# Mutating a nanobody against the ribonuclease P protein

The starting design was a nanobody of 122 residues, modelled against the protein component of ribonuclease P from Clostridia. Its CDR2 loop lay along a target helix and reached onto the neighbouring strands, with CDR3 alongside and CDR1 adding a charge pair.

Target sequence: MSESKHPLALGRKYSLGSNRQHQYVYRKGKSFPGRHLVLIYLKGRDLRLGVSASSKVGNAVVRNRIRRYMREDFRHVKNQLKCGRYILLARTSAPEAGHQALTRDLRAVLERAKLFRDS

Starting nanobody: QVQLQESGGGSVQAGGSLTLSCAASGYTGEVLASGWFRQAPGKENEGVAAIYELSGMITYADSVKGRFTISRDNAKDTVYLRMNSLKPEDTAIYYCASLYLLGVGSGSKEYWGQGTQVTVSS

Modelled complex:
């Protein structure tokens, strides 16, 4: 499910319970840095995605745009990916890099992490 | 190798304040998250506060909300815990932990400090 529809969107203070899955993936997952985003992956039986862009990335308009790019890029490849929990974190360079660079960055980190399934 | 060193612990009366610091040394790389954890005698380790750099999320345990504040100075590679309105129940060994990105393809690693004692007298 896309994070954009959750009433407790990332980037706000929340009770520990509402962000428990996010915190768990941060601590137990494996991190794969790209130039403009970081992937954190935790093996699991379901395919789930969270996207995040902090206030350091930009204002609300910029953050929403960057989150949308990351969700769209992930959607295009999700059927080819191993199951598990994915968190995509925008770095402060993401807005200036643009969507095309984010698309390439996502593919690169997924390939390095060996997260594409064999056919 | 990253080494984390806590400081600022000690004894205070109930209602008092302390600020804990956790300075990192060695090659640290980019930090993803930092946090404070505590262990009181006979209790399990509990998370107290955490700050997640790239997401911007800050979390607190319910027992410390409104009294404790976590912050991070990235230039000094130091995380802080300001503790106000301290209670005897806050007595514990406090540990800092930070999660650092390693090189590409190496993922991340969590490092822990040695702990600093905080004692709150009634």
């Amino acid at each position: 499910m896309s994070e954009s529809k959750h009433p407790l969107a990332l980037g706000r203070k929340y009770s520990l319970g509402s962000n428990r899955q996010h915190q768990y993936v941060y601590r137990k997952g494996k991190s794969f840095p790209g130039r403009h985003l970081v992937l954190i992956y935790l093996k699991g039986r379901d395919l789930r995605l969270g996207v995040s862009a902090s206030s350091k990335v930009g204002n609300a308009v910029v953050r929403n745009r960057i989150r949308r790019y990351m969700r769209e890029d992930f959607r295009h490849v999700k059927n080819q990916l191993k199951c598990g929990r994915y968190i995509l974190l925008a770095r402060t360079s993401a807005p200036e890099a643009g969507h095309q660079a984010l698309t390439r960055d996502l593919r690169a980190v997924l390939e390095r992490a060996k997260l594409f399934r064999d056919s | 190798q990253v080494q984390l060193q806590e400081s600022g612990g000690g004894s205070v009366q109930a209602g008092g304040s302390l600020t804990l610091s956790c300075a990192a040394s060695g090659y640290t790389g980019e930090v993803l998250a930092s946090g404070w954890f505590r262990q009181a005698p006979g209790k399990e380790n509990e998370g107290v506060a955490a700050i997640y750099e790239l997401s911007g999320m800050i979390t607190y345990a319910d027992s410390v909300k409104g009294r404790f504040t976590i912050s991070r100075d990235n230039a000094k590679d130091t995380v802080y815990l300001r503790m106000n309105s301290l209670k005897p129940e806050d007595t514990a060994i406090y540990y800092c932990a930070s999660l650092y990105l390693l090189g590409v393809g190496s993922g991340s690693k969590e490092y822990w400090g040695q702990g600093t004692q905080v004692t709150v007298s009634s």

Every structure here was computed, and every statement about binding is a prediction from a modelled interface, not a measurement. Residues are numbered sequentially along each chain, without an antibody numbering scheme.

Binder E30, E53 and E110 formed salt bridges with target R91, K56 and R27, respectively. Binder Y52 lay against target Q23 and Y26, while binder L54 and L101 shared target V38. Mutations always refer to the binder, and each variant was made from the template, the best design up to that point.

## L32T, L54I and L101I

Versus the template, L32T, L54I and L101I together were predicted to bind worse. L32 in CDR1 had only grazed the target, but L54 had rested on target V38 and L89, and L101 on target P33 and V38. The variant had no reliable pose. All three replacements branch close to the backbone, which may have hindered packing.

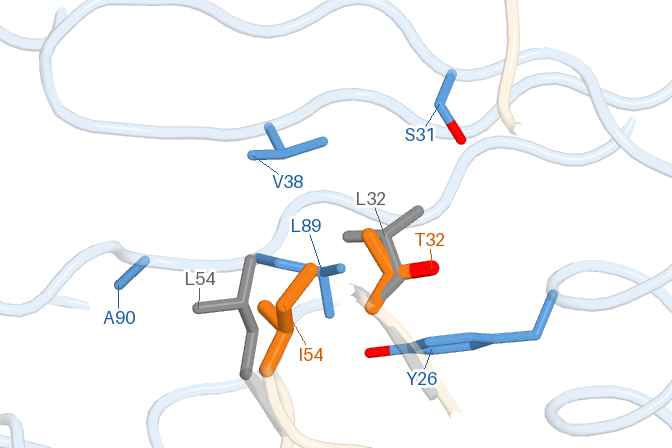
L54I and L32T overlaid on the template pose near target Y26, V38 and L89, with old side chains gray, new ones orange and target residues blue. The close-ups each come from a single predicted structure, whose polar contacts are dashed; the text follows the consensus of the predictions, so the two can differ.

## L54M

With L54M included, the binder was expected to track the template closely. The longer, flexible methionine kept target V38 and L89, reached target R91, and made a backbone hydrogen bond with target S54 as the pose shifted. These additions brought no clear advantage, so the template stayed.

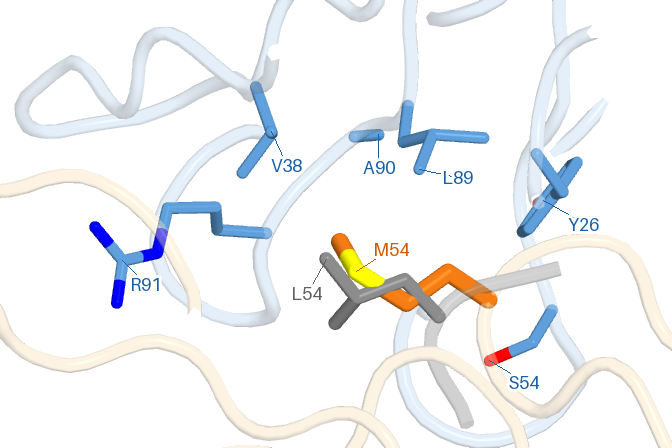
L54M beside target V38, S54, L89 and R91.

## E53Y and S108F

The variant carrying E53Y and S108F was predicted to bind less strongly. It gave up the charge that paired with target K56 and the CDR3 hydroxyl that bonded to target S31. No dependable pose emerged, and either aromatic ring could have been responsible.

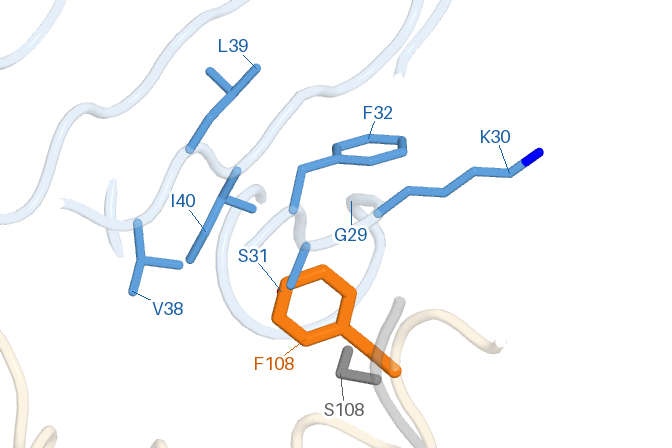
S108F overlaid on the template pose near target K30, S31 and F32.

## L32Y, S55T and L101M

L32Y, S55T and L101M jointly compromised predicted affinity. Binder S55 in CDR2 had brushed target H22, Y26 and S52, while L101 had covered target P33 and V38. The variant could not be placed confidently, leaving the cause unresolved.

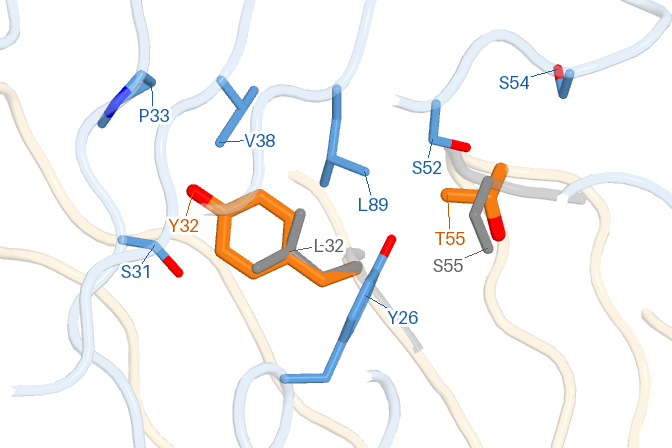
L32Y and S55T overlaid on the template pose near target Y26, S31 and S52.

## L32F and L101Y

Next came L32F and L101Y, and predicted affinity was maintained. In a shifted pose, both rings reached target I40, and binder Y101 hydrogen-bonded to the backbone of target Y26. CDR3 gained backbone bonds with target S31, but binder M57 left target H22. The aromatics apparently traded one fit for another, and were not kept.

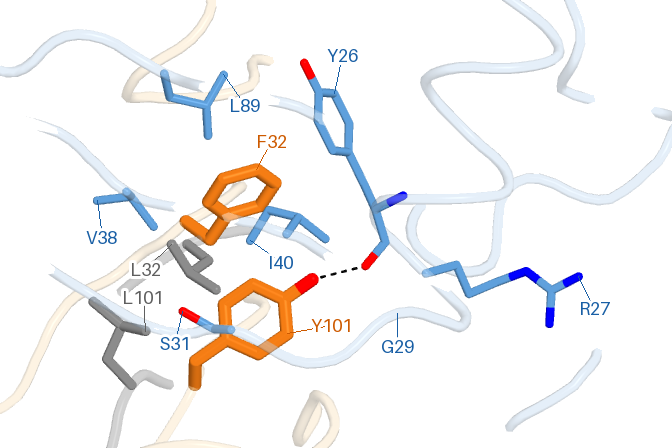
L101Y and L32F near target Y26, S31 and I40.

## Y52F

Y52F appeared detrimental to predicted binding. This CDR2 tyrosine had packed against target Q23 and Y26, and removing just its hydroxyl left no trustworthy pose. That suggests the hydroxyl mattered, although the original packing contacts did not show why.

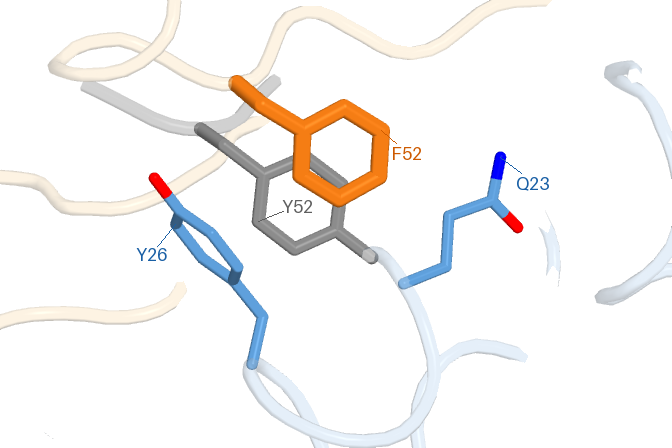
Y52F beside target Q23 and Y26.

## M57Y, T59H and V104W

Versus the template, M57Y, T59H and V104W were predicted to bind about equally well. The pose moved, and the large W104 spread from target R112 onto target F32, P33, V109 and A113. However, binder Y57 lost target H22, H59 lost target L16, and L101 lost target P33. Gains in CDR3 may have offset those losses, and the template remained.

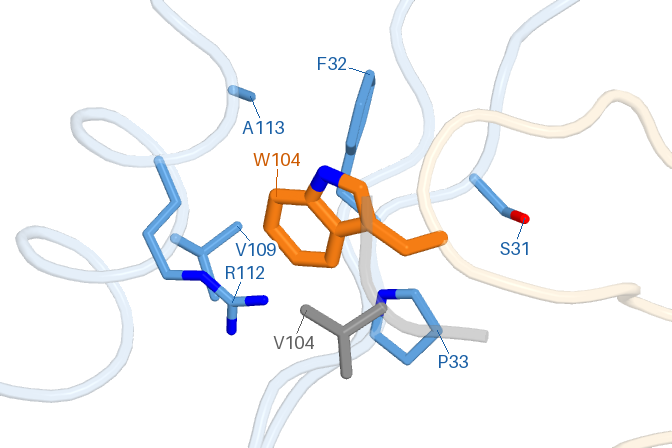
V104W among target F32, P33, V109, R112 and A113.

## S55Y, I58W and S108T

With S55Y, I58W and S108T, the binder was expected to stay level with the template. In an altered pose, Y55 turned glancing contacts into packing on target H22, Y26 and L89. T108 packed against target S31 where serine had hydrogen-bonded, and position 58 still made no lasting contact. The added bulk was tolerated but not adopted.

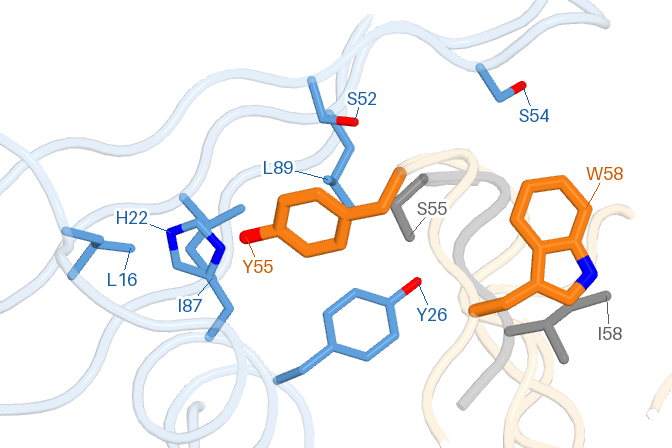
S55Y and I58W, shown with target H22, Y26, S52 and L89.

## E53D

The E53D variant was expected to bind less strongly, and it had no reliable pose. Aspartate keeps the negative charge but is one methylene shorter, so the salt bridge to target K56 plausibly depended on glutamate's reach.

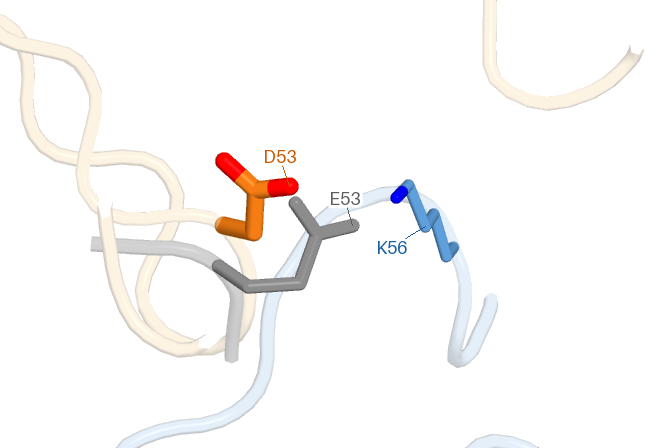
E53D beside target K56.

## L99R

The L99R mutation greatly boosted predicted affinity and gave a new template. Leucine in CDR3 had packed on target Y26, whereas arginine hydrogen-bonded to the backbone of target R27. The pose shifted, and the backbones of binder L32 and L54 now hydrogen-bonded to target Y26. Binder M57 gained target Q23, while L101 lost target P33. The long hydrogen-bond donor may have helped by reseating the loops around the target's tyrosine.

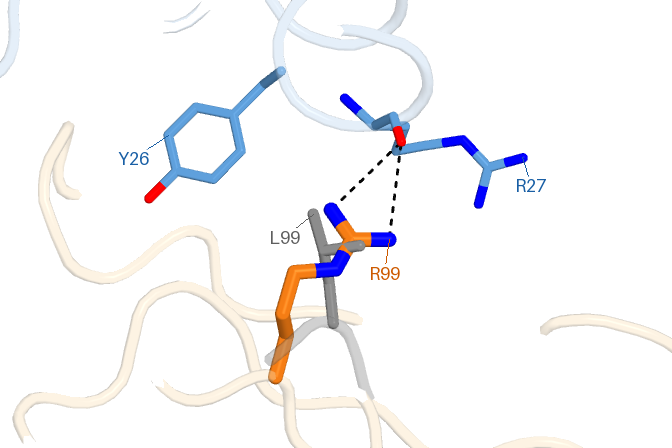
L99R beside target Y26 and R27.

## L54M and T59S

L54M and T59S followed, and predicted affinity improved. M54 kept the backbone bond to target Y26 and the packing on target V38 and L89, and added target R91, against which binder E30 now also packed. The smaller S59 eased away from target Q23. L54M alone had been neutral earlier, so the gain could reflect the new pose, T59S or both. Both were carried forward.

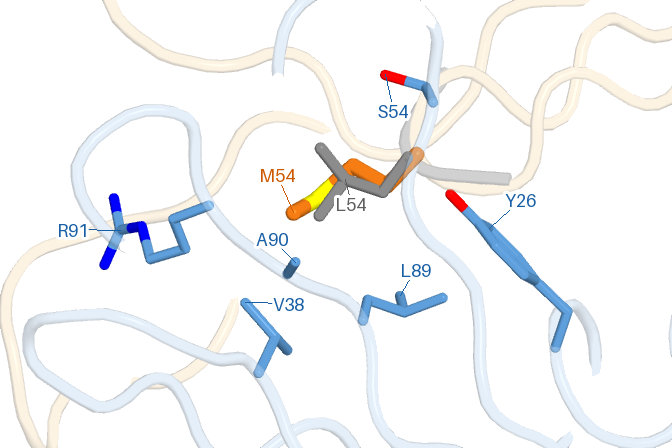
L54M near target Y26, V38, L89 and R91.

## A33F, V104M and G105E

A33F, V104M and G105E together appeared beneficial to predicted binding, and all entered the template. Where alanine had skimmed target Y26, F33 packed on target R27, whose side chain suits an aromatic partner. M104 extended its packing from target G34 and R35 to R112. E105 lost glycine's backbone bond with target P33 and only grazed target R112. Broader packing may have outweighed both that loss and the close approach of like charges on binder R99 and target R27.

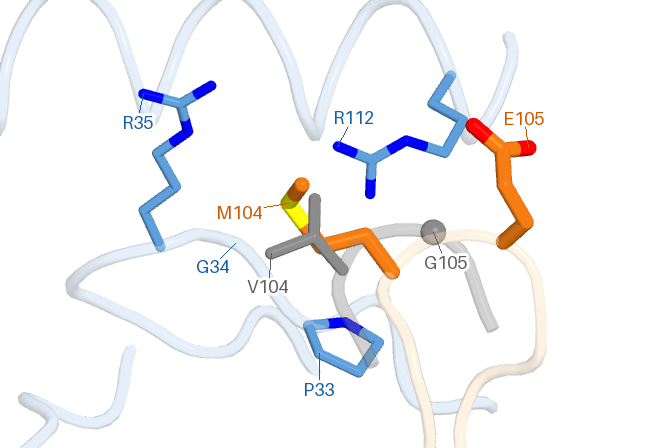
V104M and G105E near target P33, G34, R35 and R112.

## Y52W and M104V

Versus the template, Y52W with M104V was predicted to bind far worse. W52 retained target Q23, Y26 and R27, but the shorter V104 left target G34 and R35 and hardly touched R112. Binder L32 also lost its packing on target Y26 and I40. Either lost reach at 104 or a disruptive larger ring at 52 could explain the drop.

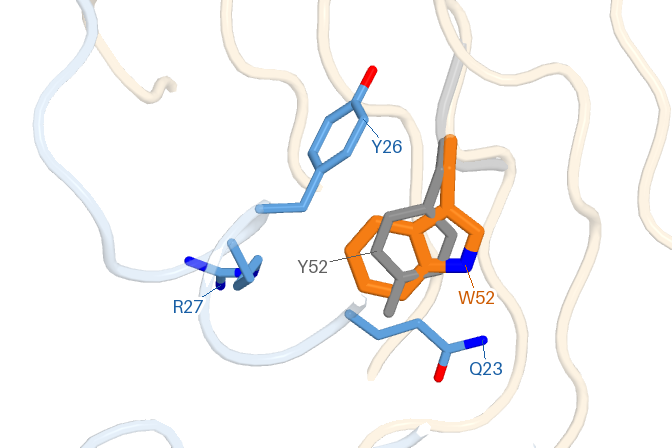
Y52W near target Q23, Y26 and R27, with the template overlaid on the new pose.

## F33A, M54L and M104V

With the reversions F33A, M54L and M104V, the binder was expected to fall far below the template. A33 lost target R27, L54 lost target R91, and V104 kept only target R35. Binder S55 also lost its hydrogen bonds to target H22 and S52. This supported the value of the larger side chains as a group.

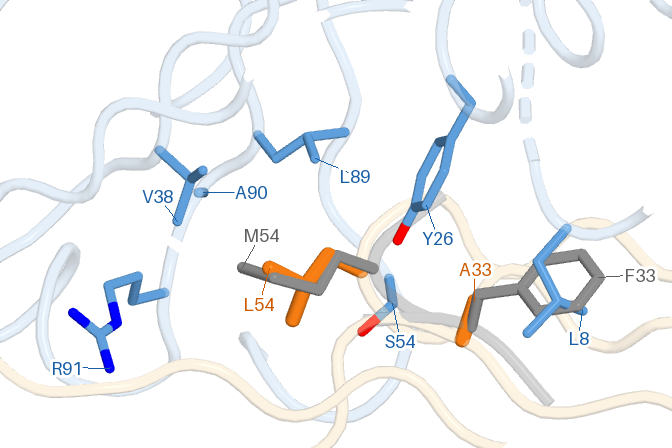
M54L and F33A, shown with target Y26, V38, L89 and R91.

## Y52K, M54H and R99Q

The variant with Y52K, M54H and R99Q was predicted to bind far less strongly. It removed the ring against the target helix, put a polar group by target V38 and L89, and shortened the donor to target R27's backbone. With no credible pose, these effects could not be separated.

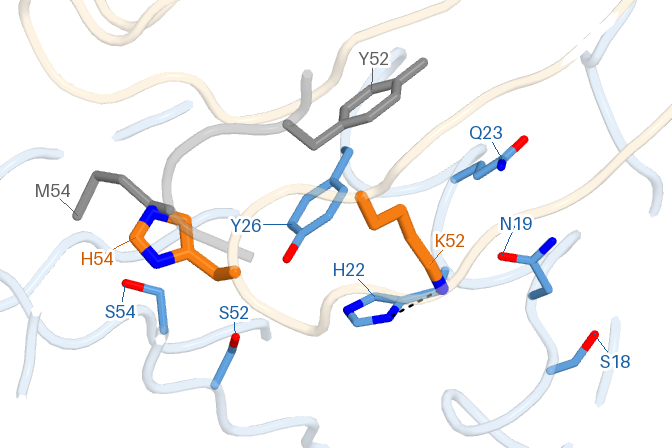
M54H and Y52K near target H22, Q23, Y26 and S54.

## Y52S, M57H and S108T

Y52S, M57H and S108T severely compromised predicted affinity, and no convincing pose was found. Y52 and M57 had together covered the target helix from N19 to R27, while S108 had bonded to target S31. S108T had been tolerated in an earlier combination, so lost helix packing seemed the likelier cause.

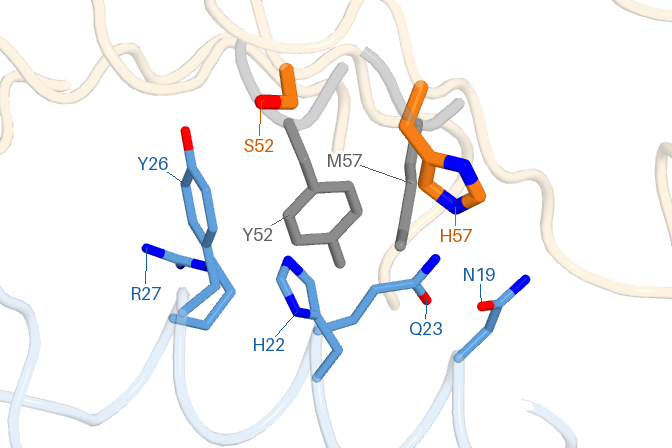
M57H and Y52S overlaid on the template pose near target N19, H22, Q23 and Y26.

## The final design

The best design carried A33F, L54M, T59S, L99R, V104M and G105E. It had a confidently modelled interface and was predicted to bind far better than the start.

Final nanobody: QVQLQESGGGSVQAGGSLTLSCAASGYTGEVLFSGWFRQAPGKENEGVAAIYEMSGMISYADSVKGRFTISRDNAKDTVYLRMNSLKPEDTAIYYCASRYLLGMESGSKEYWGQGTQVTVSS

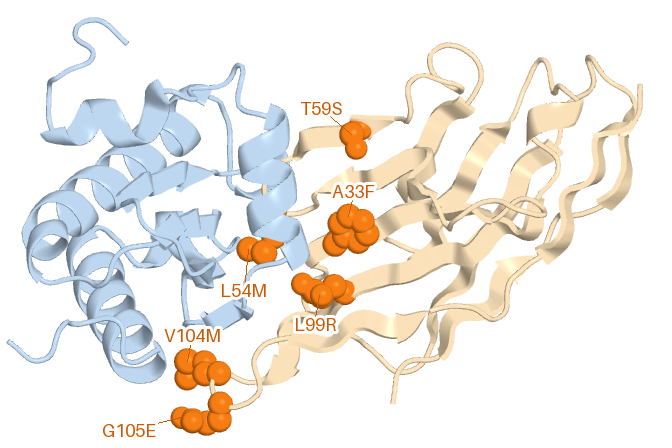
The final complex, with the target pale blue, the binder pale orange and side chains that differ from the start as orange spheres.

## What the predictions favor

The predictions favored an interface centred on target Y26, hydrogen-bonded by the binder backbone at 32, 53 and 54. Arginine at binder 99, reaching the backbone of target R27, gave the clearest predicted gain from a single mutation. Tyrosine at binder 52 and methionine at 57 covered the target helix, and leucine at 101 rested on target V38.

Around this core, the predictions favored phenylalanine at binder 33 and long, flexible methionines at 54 and 104, all packing against target arginines, though their benefits appeared only in combinations. Binder glutamates 30, 53 and 110 paired with the target's positive charges, and serines 55 and 108 supplied hydrogen bonds.

The changes to avoid were replacing binder Y52 or E53, which lowered predicted binding in every variant that did so, and shrinking 33, 54 and 104 together. Extra aromatic bulk at 32, 55, 101 or 104 could add contacts, but it brought no predicted gain in the combinations tried.